Scientist: The target is an XRE family transcriptional regulator from Arcanobacterium haemolyticum: MESISEKELIQRATMQAHEDRALIAQLRSIRTSKEQSEGLTQKVVAERMGTDQSNVSRLENGQSNITMRTLREYLLSIGAGIRYTVVDYGRKIELPAQDASRKAYRAHDNSSYFKVR

The starting nanobody, numbered sequentially along its chain, is: QVQLQESGGGLVQAGGSLRLSCAASGTTLSLQVVGWYRQAPGKEREFVAAIQSFGRTIYADSVKGRFTISRDNAKNTVYLQMNSLKPEDTAVYYCAVHTLEGGSLDLFAYWGQGTQVTVSS

Co-folded model of the target and the binder:
């Protein structure tokens, strides 16, 4: 039995979605931090990438399936680079004893603990 | 306030099709994990399908090949196309947006109110 449970798949996907949002936020933050000082607007980035502004906007809102090439072109256009770290979920990591002290946090107003079989 | 509204449920004969919709307000679904779950009377809620960031999909074995999950980012809506419906698909179907809360052991989600799907034999 080498398949992983649906709950584990959803958990890993949710963790990855968080990382994807964090990456998009960093990209946007770098561009916007240079907007006033360097004129680094979405239009300028689009010009540097050879695309239109709407494609840059969709990238910055996470609304496109970007390729690695597109990501690299965007990074170059904003004067940034990226380093990669890959997590191997099949590799168990020994945690300190304090791992048992993790706490569930309160659900949002219309949310609840996820319960899956 | 995040709100999810399911629609598209109803009564259908076995072998038929339905398309469920989950429209969201108060959040943007494009980089969220969105799932469909179902609950039959007297049973626990069970996973049906999910769509991940960048569009990758996950299906329960019982629905693979019959159900298709998709997302329309412009409409902030997720769909569940259900084909070749069987009486055992009868349930209340719920849309969920999963969040990173409580660490790896405690998934949290925003839930819709559900839509009834009834498949007659």
């Amino acid at each position: 039995m080498e398949s992983i449970s649906e709950k584990e798949l959803i958990q890993r996907a949710t963790m990855q979605a968080h990382e994807d949002r964090a990456l998009i936020a960093q990209l946007r933050s770098i561009r916007t931090s240079k907007e006033q000082s360097e004129g680094l607007t979405q239009k300028v980035v689009a010009e540097r990438m050879g695309t239109d502004q709407s494609n840059v906007s969709r990238l910055e809102n996470g609304q496109s399936n970007i390729t690695m090439r597109t990501l690299r072109e965007y990074l170059l256009s904003i004067g940034a680079g990226i380093r990669y770290t890959v997590v191997d979920y099949g590799r168990k990591i020994e945690l300190p004893a304090q791992d048992a002290s993790r706490k569930a946090y309160r659900a949002h107003d219309n949310s609840s603990y996820f319960k899956v079989r | 306030q995040v709100q999810l509204q399911e629609s598209g449920g109803g009564l259908v004969q076995a072998g038929g099709s339905l398309r469920l919709s989950c429209a969201a307000s108060g959040t943007t679904l494009s980089l969220q994990v969105v799932g469909w779950y179902r609950q039959a009377p007297g049973k626990e809620r069970e996973f049906v399908a999910a769509i991940q960031s960048f569009g990758r999909t996950i299906y329960a074995d019982s629905v693979k090949g019959r159900f298709t999950i998709s997302r329309d980012n412009a409409k902030n809506t997720v769909y569940l196309q259900m084909n070749s419906l069987k009486p055992e698909d009868t349930a209340v179907y719920y849309c969920a947006v999963h969040t990173l809360e409580g660490g790896s052991l405690d998934l949290f989600a925003y839930w819709g109110q559900g839509t009834q799907v009834t498949v007659s034999s």

How does it sit?

Colleague: CDR1 and CDR2 lie along the target's helical stretch from L9 to R21. CDR3 touches that stretch and the target's tail, where framework residues also meet target F114. All structures and binding changes here come from computer prediction, with nothing measured.

Scientist: What does H98F do?

Colleague: Predicted binding is essentially unchanged, so the parent sequence stays. This CDR3 histidine rests against target I10, T14 and F114. Phenylalanine keeps the first two but loses F114 as the nanobody shifts.

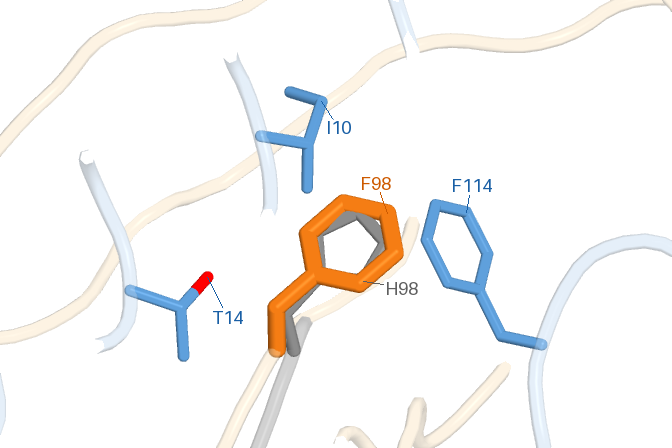
H98F with target I10, T14 and F114; close-ups show the old side chain gray, the new one orange and the target blue. Here and below, any dashes link polar atoms that lie close in one sampled model; the discussion ignores those that don't recur across predictions.

Scientist: How about R56S, D106E and F108W together?

Colleague: Predicted binding is much stronger, and this mutant becomes the parent sequence. Position 56 in CDR2 has no lasting contact either way. In CDR3, D106 has no steady partner, but the longer glutamate forms a salt bridge with target K115. The larger ring at 108 trades target A107 and Y113 for K115 and R117. Both plausibly help, though the credit can't be divided.

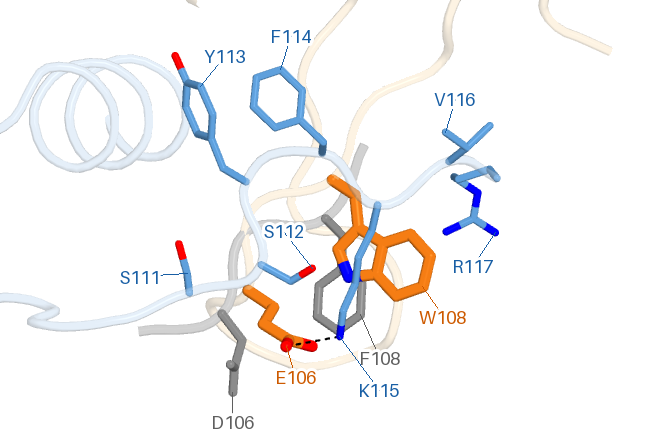
F108W and D106E with target S111 through R117.

Scientist: And H98F on this background?

Colleague: It is predicted to stabilize the complex and is carried forward. Phenylalanine keeps target I10 and T14 and adds V116, a suitable partner for a nonpolar ring. The pose moves: binder T99 and E101 gain hydrogen bonds to target Y113, while framework Y37 and R45 leave target F114. The swap's value apparently depends on its surroundings.

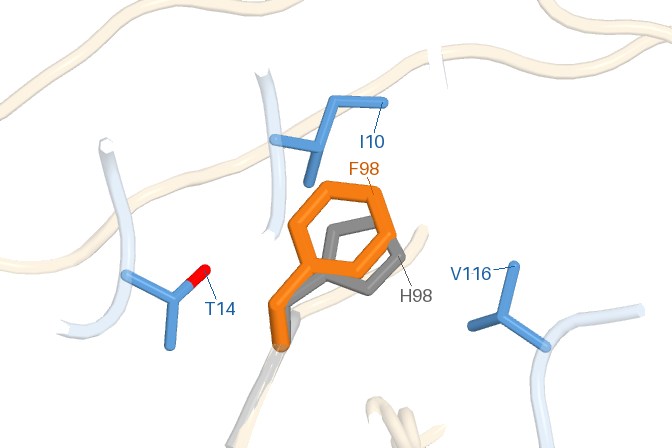
H98F with target I10, T14 and V116, the old binder overlaid on the new pose.

Scientist: What about I58V, L107W and Y110F?

Colleague: That mutant is predicted to bind more weakly. In CDR2, valine still meets target L9. In CDR3, L107 nestles among target K7, I10, Q11 and V116, pairing backbones with V116, whereas tryptophan keeps only Q11 of these and pairs with target R106. F110 loses target Y113. Bulk at 107 may force the rearrangement, but three swaps share the result.

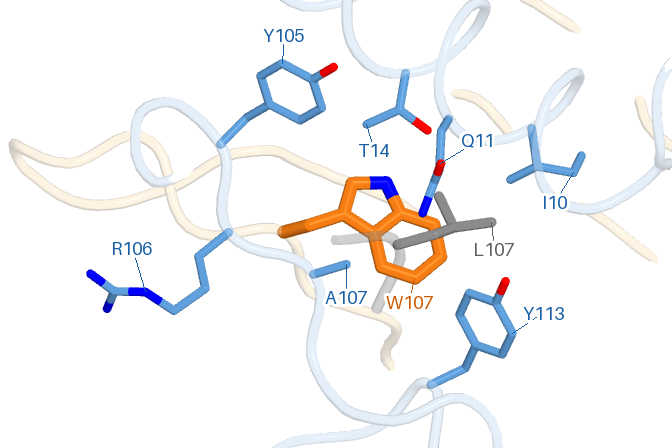
L107W with target I10, Q11, T14, Y105 through A107 and Y113, the old binder overlaid on the new pose.

Scientist: Suppose the parent sequence takes F54M, G55T and Y110E.

Colleague: Predicted binding is far weaker. F54 in CDR2 spans target D20 and I66, while methionine holds only I66. Position 55 just grazes target N65 either way, and E110 leaves target Y113 for R117. Losing two aromatic rings may be costly, though neither loss is isolated.

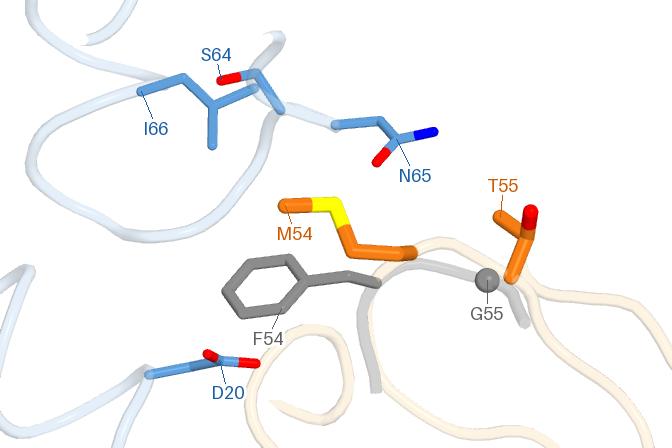
F54M and G55T with target D20 and S64 through I66.

Scientist: What does Y110D do alone?

Colleague: It is predicted to destabilize the complex. Tyrosine lies against target Y113, but aspartate finds no steady partner, and binder T99 loses its hydrogen bond to Y113. A short, charged group seems a poor substitute for the ring.

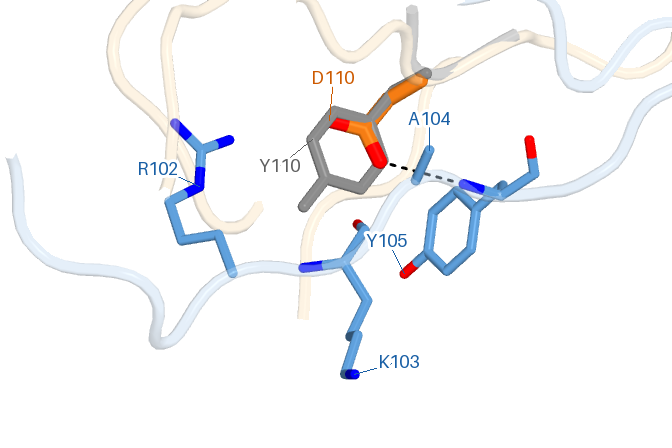
Y110D with target R102 through Y105, the old binder overlaid on the new pose.

Scientist: And L100Q, in CDR3?

Colleague: Predicted binding weakens. Leucine covers target T14 and M15, which glutamine only brushes, and binder T99 and E101 lose their hydrogen bonds to target Y113. That patch probably prefers a nonpolar side chain.

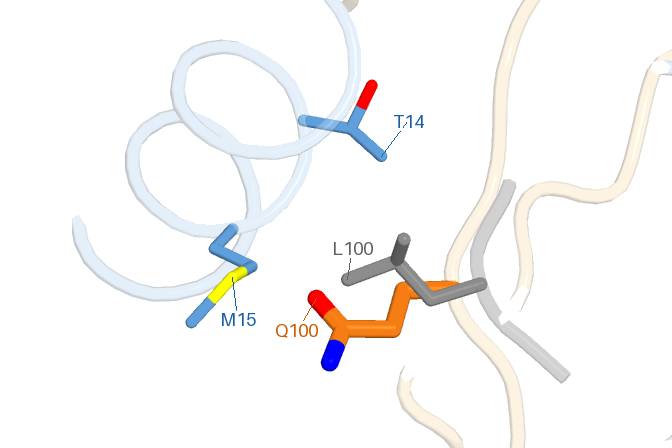
L100Q with target T14 and M15, the old binder overlaid on the new pose.

Scientist: How does L31F fare in CDR1?

Colleague: The mutant is predicted to bind more weakly. Both residues touch target D20, R21, I24 and G62 and keep a backbone hydrogen bond to R21, so the contacts don't explain the drop.

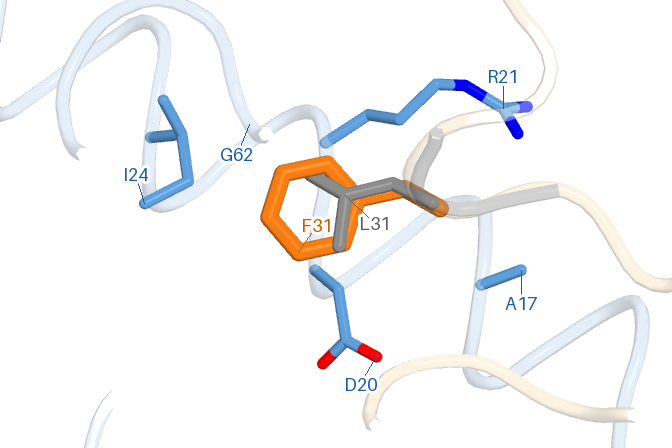
L31F with target A17, D20, R21, I24 and G62.

Scientist: What happens with G55I?

Colleague: Predicted binding is weaker. The CDR2 glycine skims target N65, while isoleucine makes no lasting contact, and binder L31 and S53 stop packing against target D20. Glycine may permit a loop shape that branched residues resist.

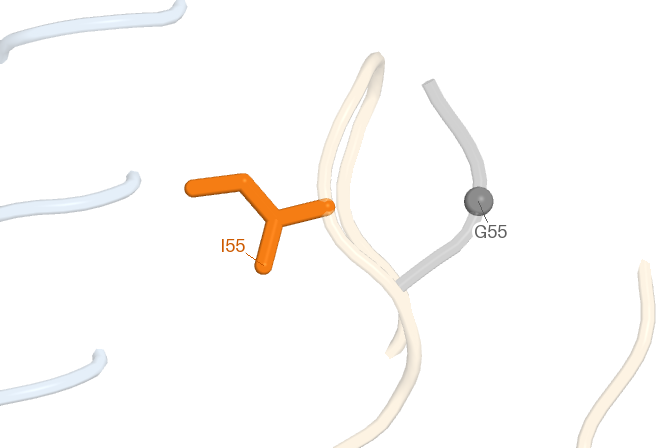
G55I, the old binder overlaid on the new pose, with no target residue near enough to draw.

Scientist: Take Y59F, L100M and L105Y together.

Colleague: They are predicted to destabilize the complex. Position 59 in CDR2 loses a faint touch on target E6, and methionine preserves the packing on target T14 and M15. In CDR3, L105 contacts target M15 and L95 and makes a backbone hydrogen bond to Q11; tyrosine loses all that and merely grazes target K103. That is the likeliest cause, though it isn't tested alone.

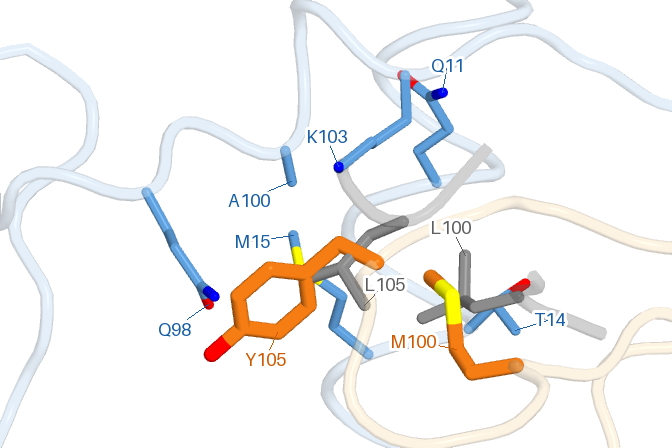
L100M and L105Y with target Q11, T14, M15, Q98, A100 and K103, the old binder overlaid on the new pose.

Scientist: What about Y110F by itself?

Colleague: Predicted binding is about level, and the parent sequence stays. Phenylalanine still rests on target Y113, so the hydroxyl looks dispensable. This also suggests Y110F alone doesn't account for the earlier drop with I58V and L107W.

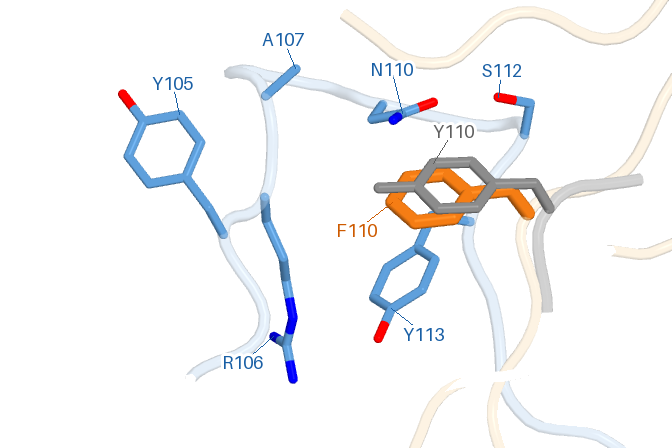
Y110F with target Y105 through A107, N110, S112 and Y113.

Scientist: And F54N?

Colleague: It is predicted to bind much more weakly. The CDR2 ring's packing on target D20 and I66 gives way to a glancing contact with N65. The pose shifts, and binder L31 loses target D20 and I24. A small polar amide probably can't fill the space.

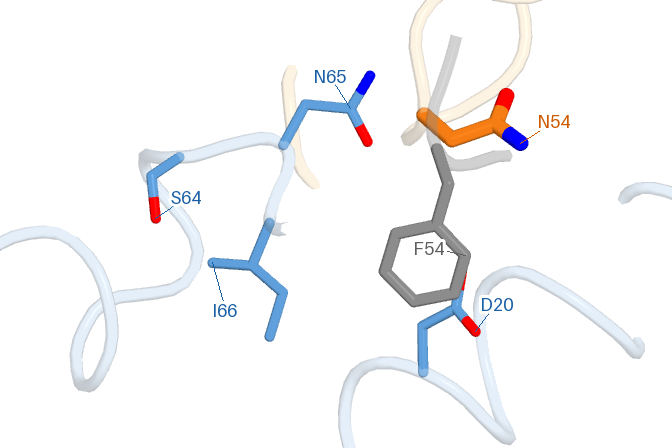
F54N with target D20 and S64 through I66.

Scientist: What does A109P do in CDR3?

Colleague: Predicted binding becomes weaker. Alanine makes a backbone hydrogen bond with the target strand at F114, while proline only brushes target S112, Y113 and R117. Proline lacks a backbone NH and restricts the chain, and either could spoil strand pairing.

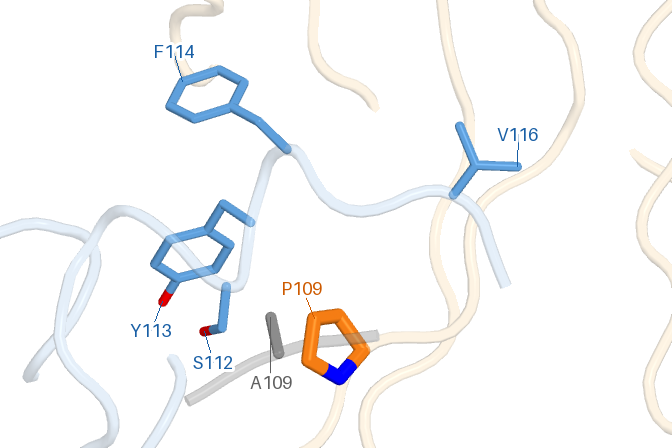
A109P with target S112, Y113, F114 and V116.

Scientist: How about Q32N, in CDR1?

Colleague: The swap is predicted to destabilize the complex. Glutamine hardly touches target A17 and R21, and asparagine gains a hydrogen bond to R21. But the nanobody shifts and loses the bonds from its T99 and E101 to target Y113, which may outweigh the gain.

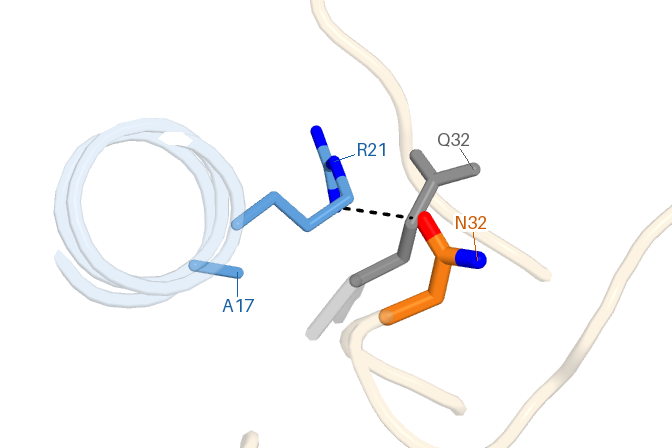
Q32N with target A17 and R21.

Scientist: What happens with L107Y?

Colleague: Predicted binding is weaker. Like tryptophan, tyrosine gives up target K7, I10 and V116, and its backbone pairs elsewhere, here with target R106 and H108. A large ring seems not to fit where leucine does.

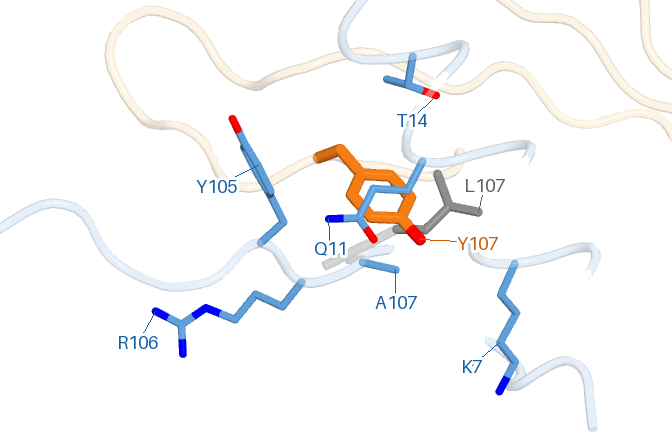
L107Y with target K7, Q11, T14 and Y105 through A107, the old binder overlaid on the new pose.

Scientist: And S30R, in CDR1?

Colleague: That mutant is predicted to bind more weakly. Serine skims the target loop from N61 to Q63. Arginine packs against Q63, but binder F54 loses target I66 and binder L105 loses target M15, perhaps a poor trade.

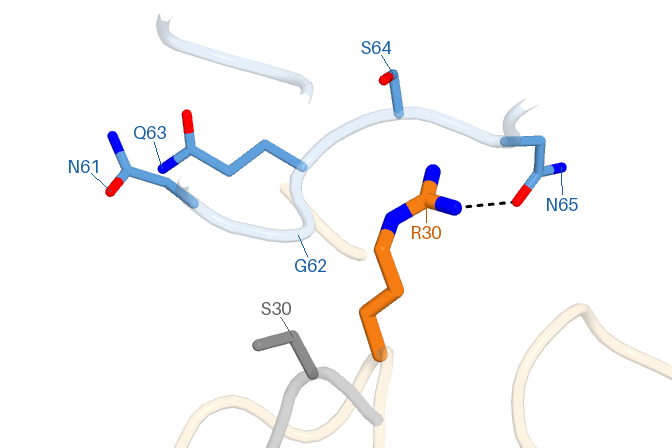
S30R with target N61 through N65.

Scientist: What about F98T, T99V and E101P, all in CDR3?

Colleague: They are predicted to destabilize the complex greatly. T98 gains a hydrogen bond to target T14 but loses V116. Valine and proline lack the polar side chains of T99 and E101, and both hydrogen bonds to target Y113 vanish. Any of these losses could contribute.

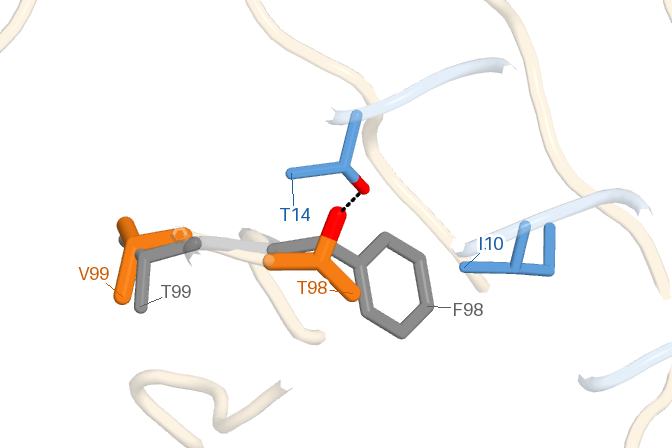
F98T and T99V with target I10 and T14, the old binder overlaid on the new pose.

Scientist: Which design comes out best overall?

Colleague: The one carrying R56S, H98F, D106E and F108W. It is predicted to bind much more tightly than the start, with moderate confidence in the modelled interface.

Its sequence is: QVQLQESGGGLVQAGGSLRLSCAASGTTLSLQVVGWYRQAPGKEREFVAAIQSFGSTIYADSVKGRFTISRDNAKNTVYLQMNSLKPEDTAVYYCAVFTLEGGSLELWAYWGQGTQVTVSS

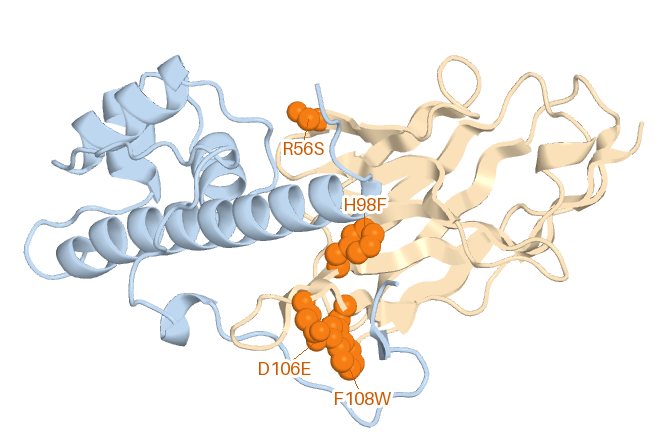
The final complex, target pale blue and binder pale orange, with side chains that differ from the start as orange spheres.

Scientist: So what does this target want from a binder?

Colleague: The predictions favor nonpolar cover for its helical face: binder F98, L100, L105 and L107 around target I10, T14 and M15, with L31 and the F54 ring near target D20. Along the target's tail, they favor backbone pairing through binder 107, 109 and 111, polar T99 and E101 and an aromatic 110 against target Y113, and E106 with W108 at target K115, though those two only appear together.

They disfavor larger rings at binder 31 and 107, polar replacements at 54 and 100, acids at 110, proline at 109 and branching at 55. New contacts from N32 or R30 also come with weaker predicted binding, so the predictions favor keeping the helical face and the tail engaged at once.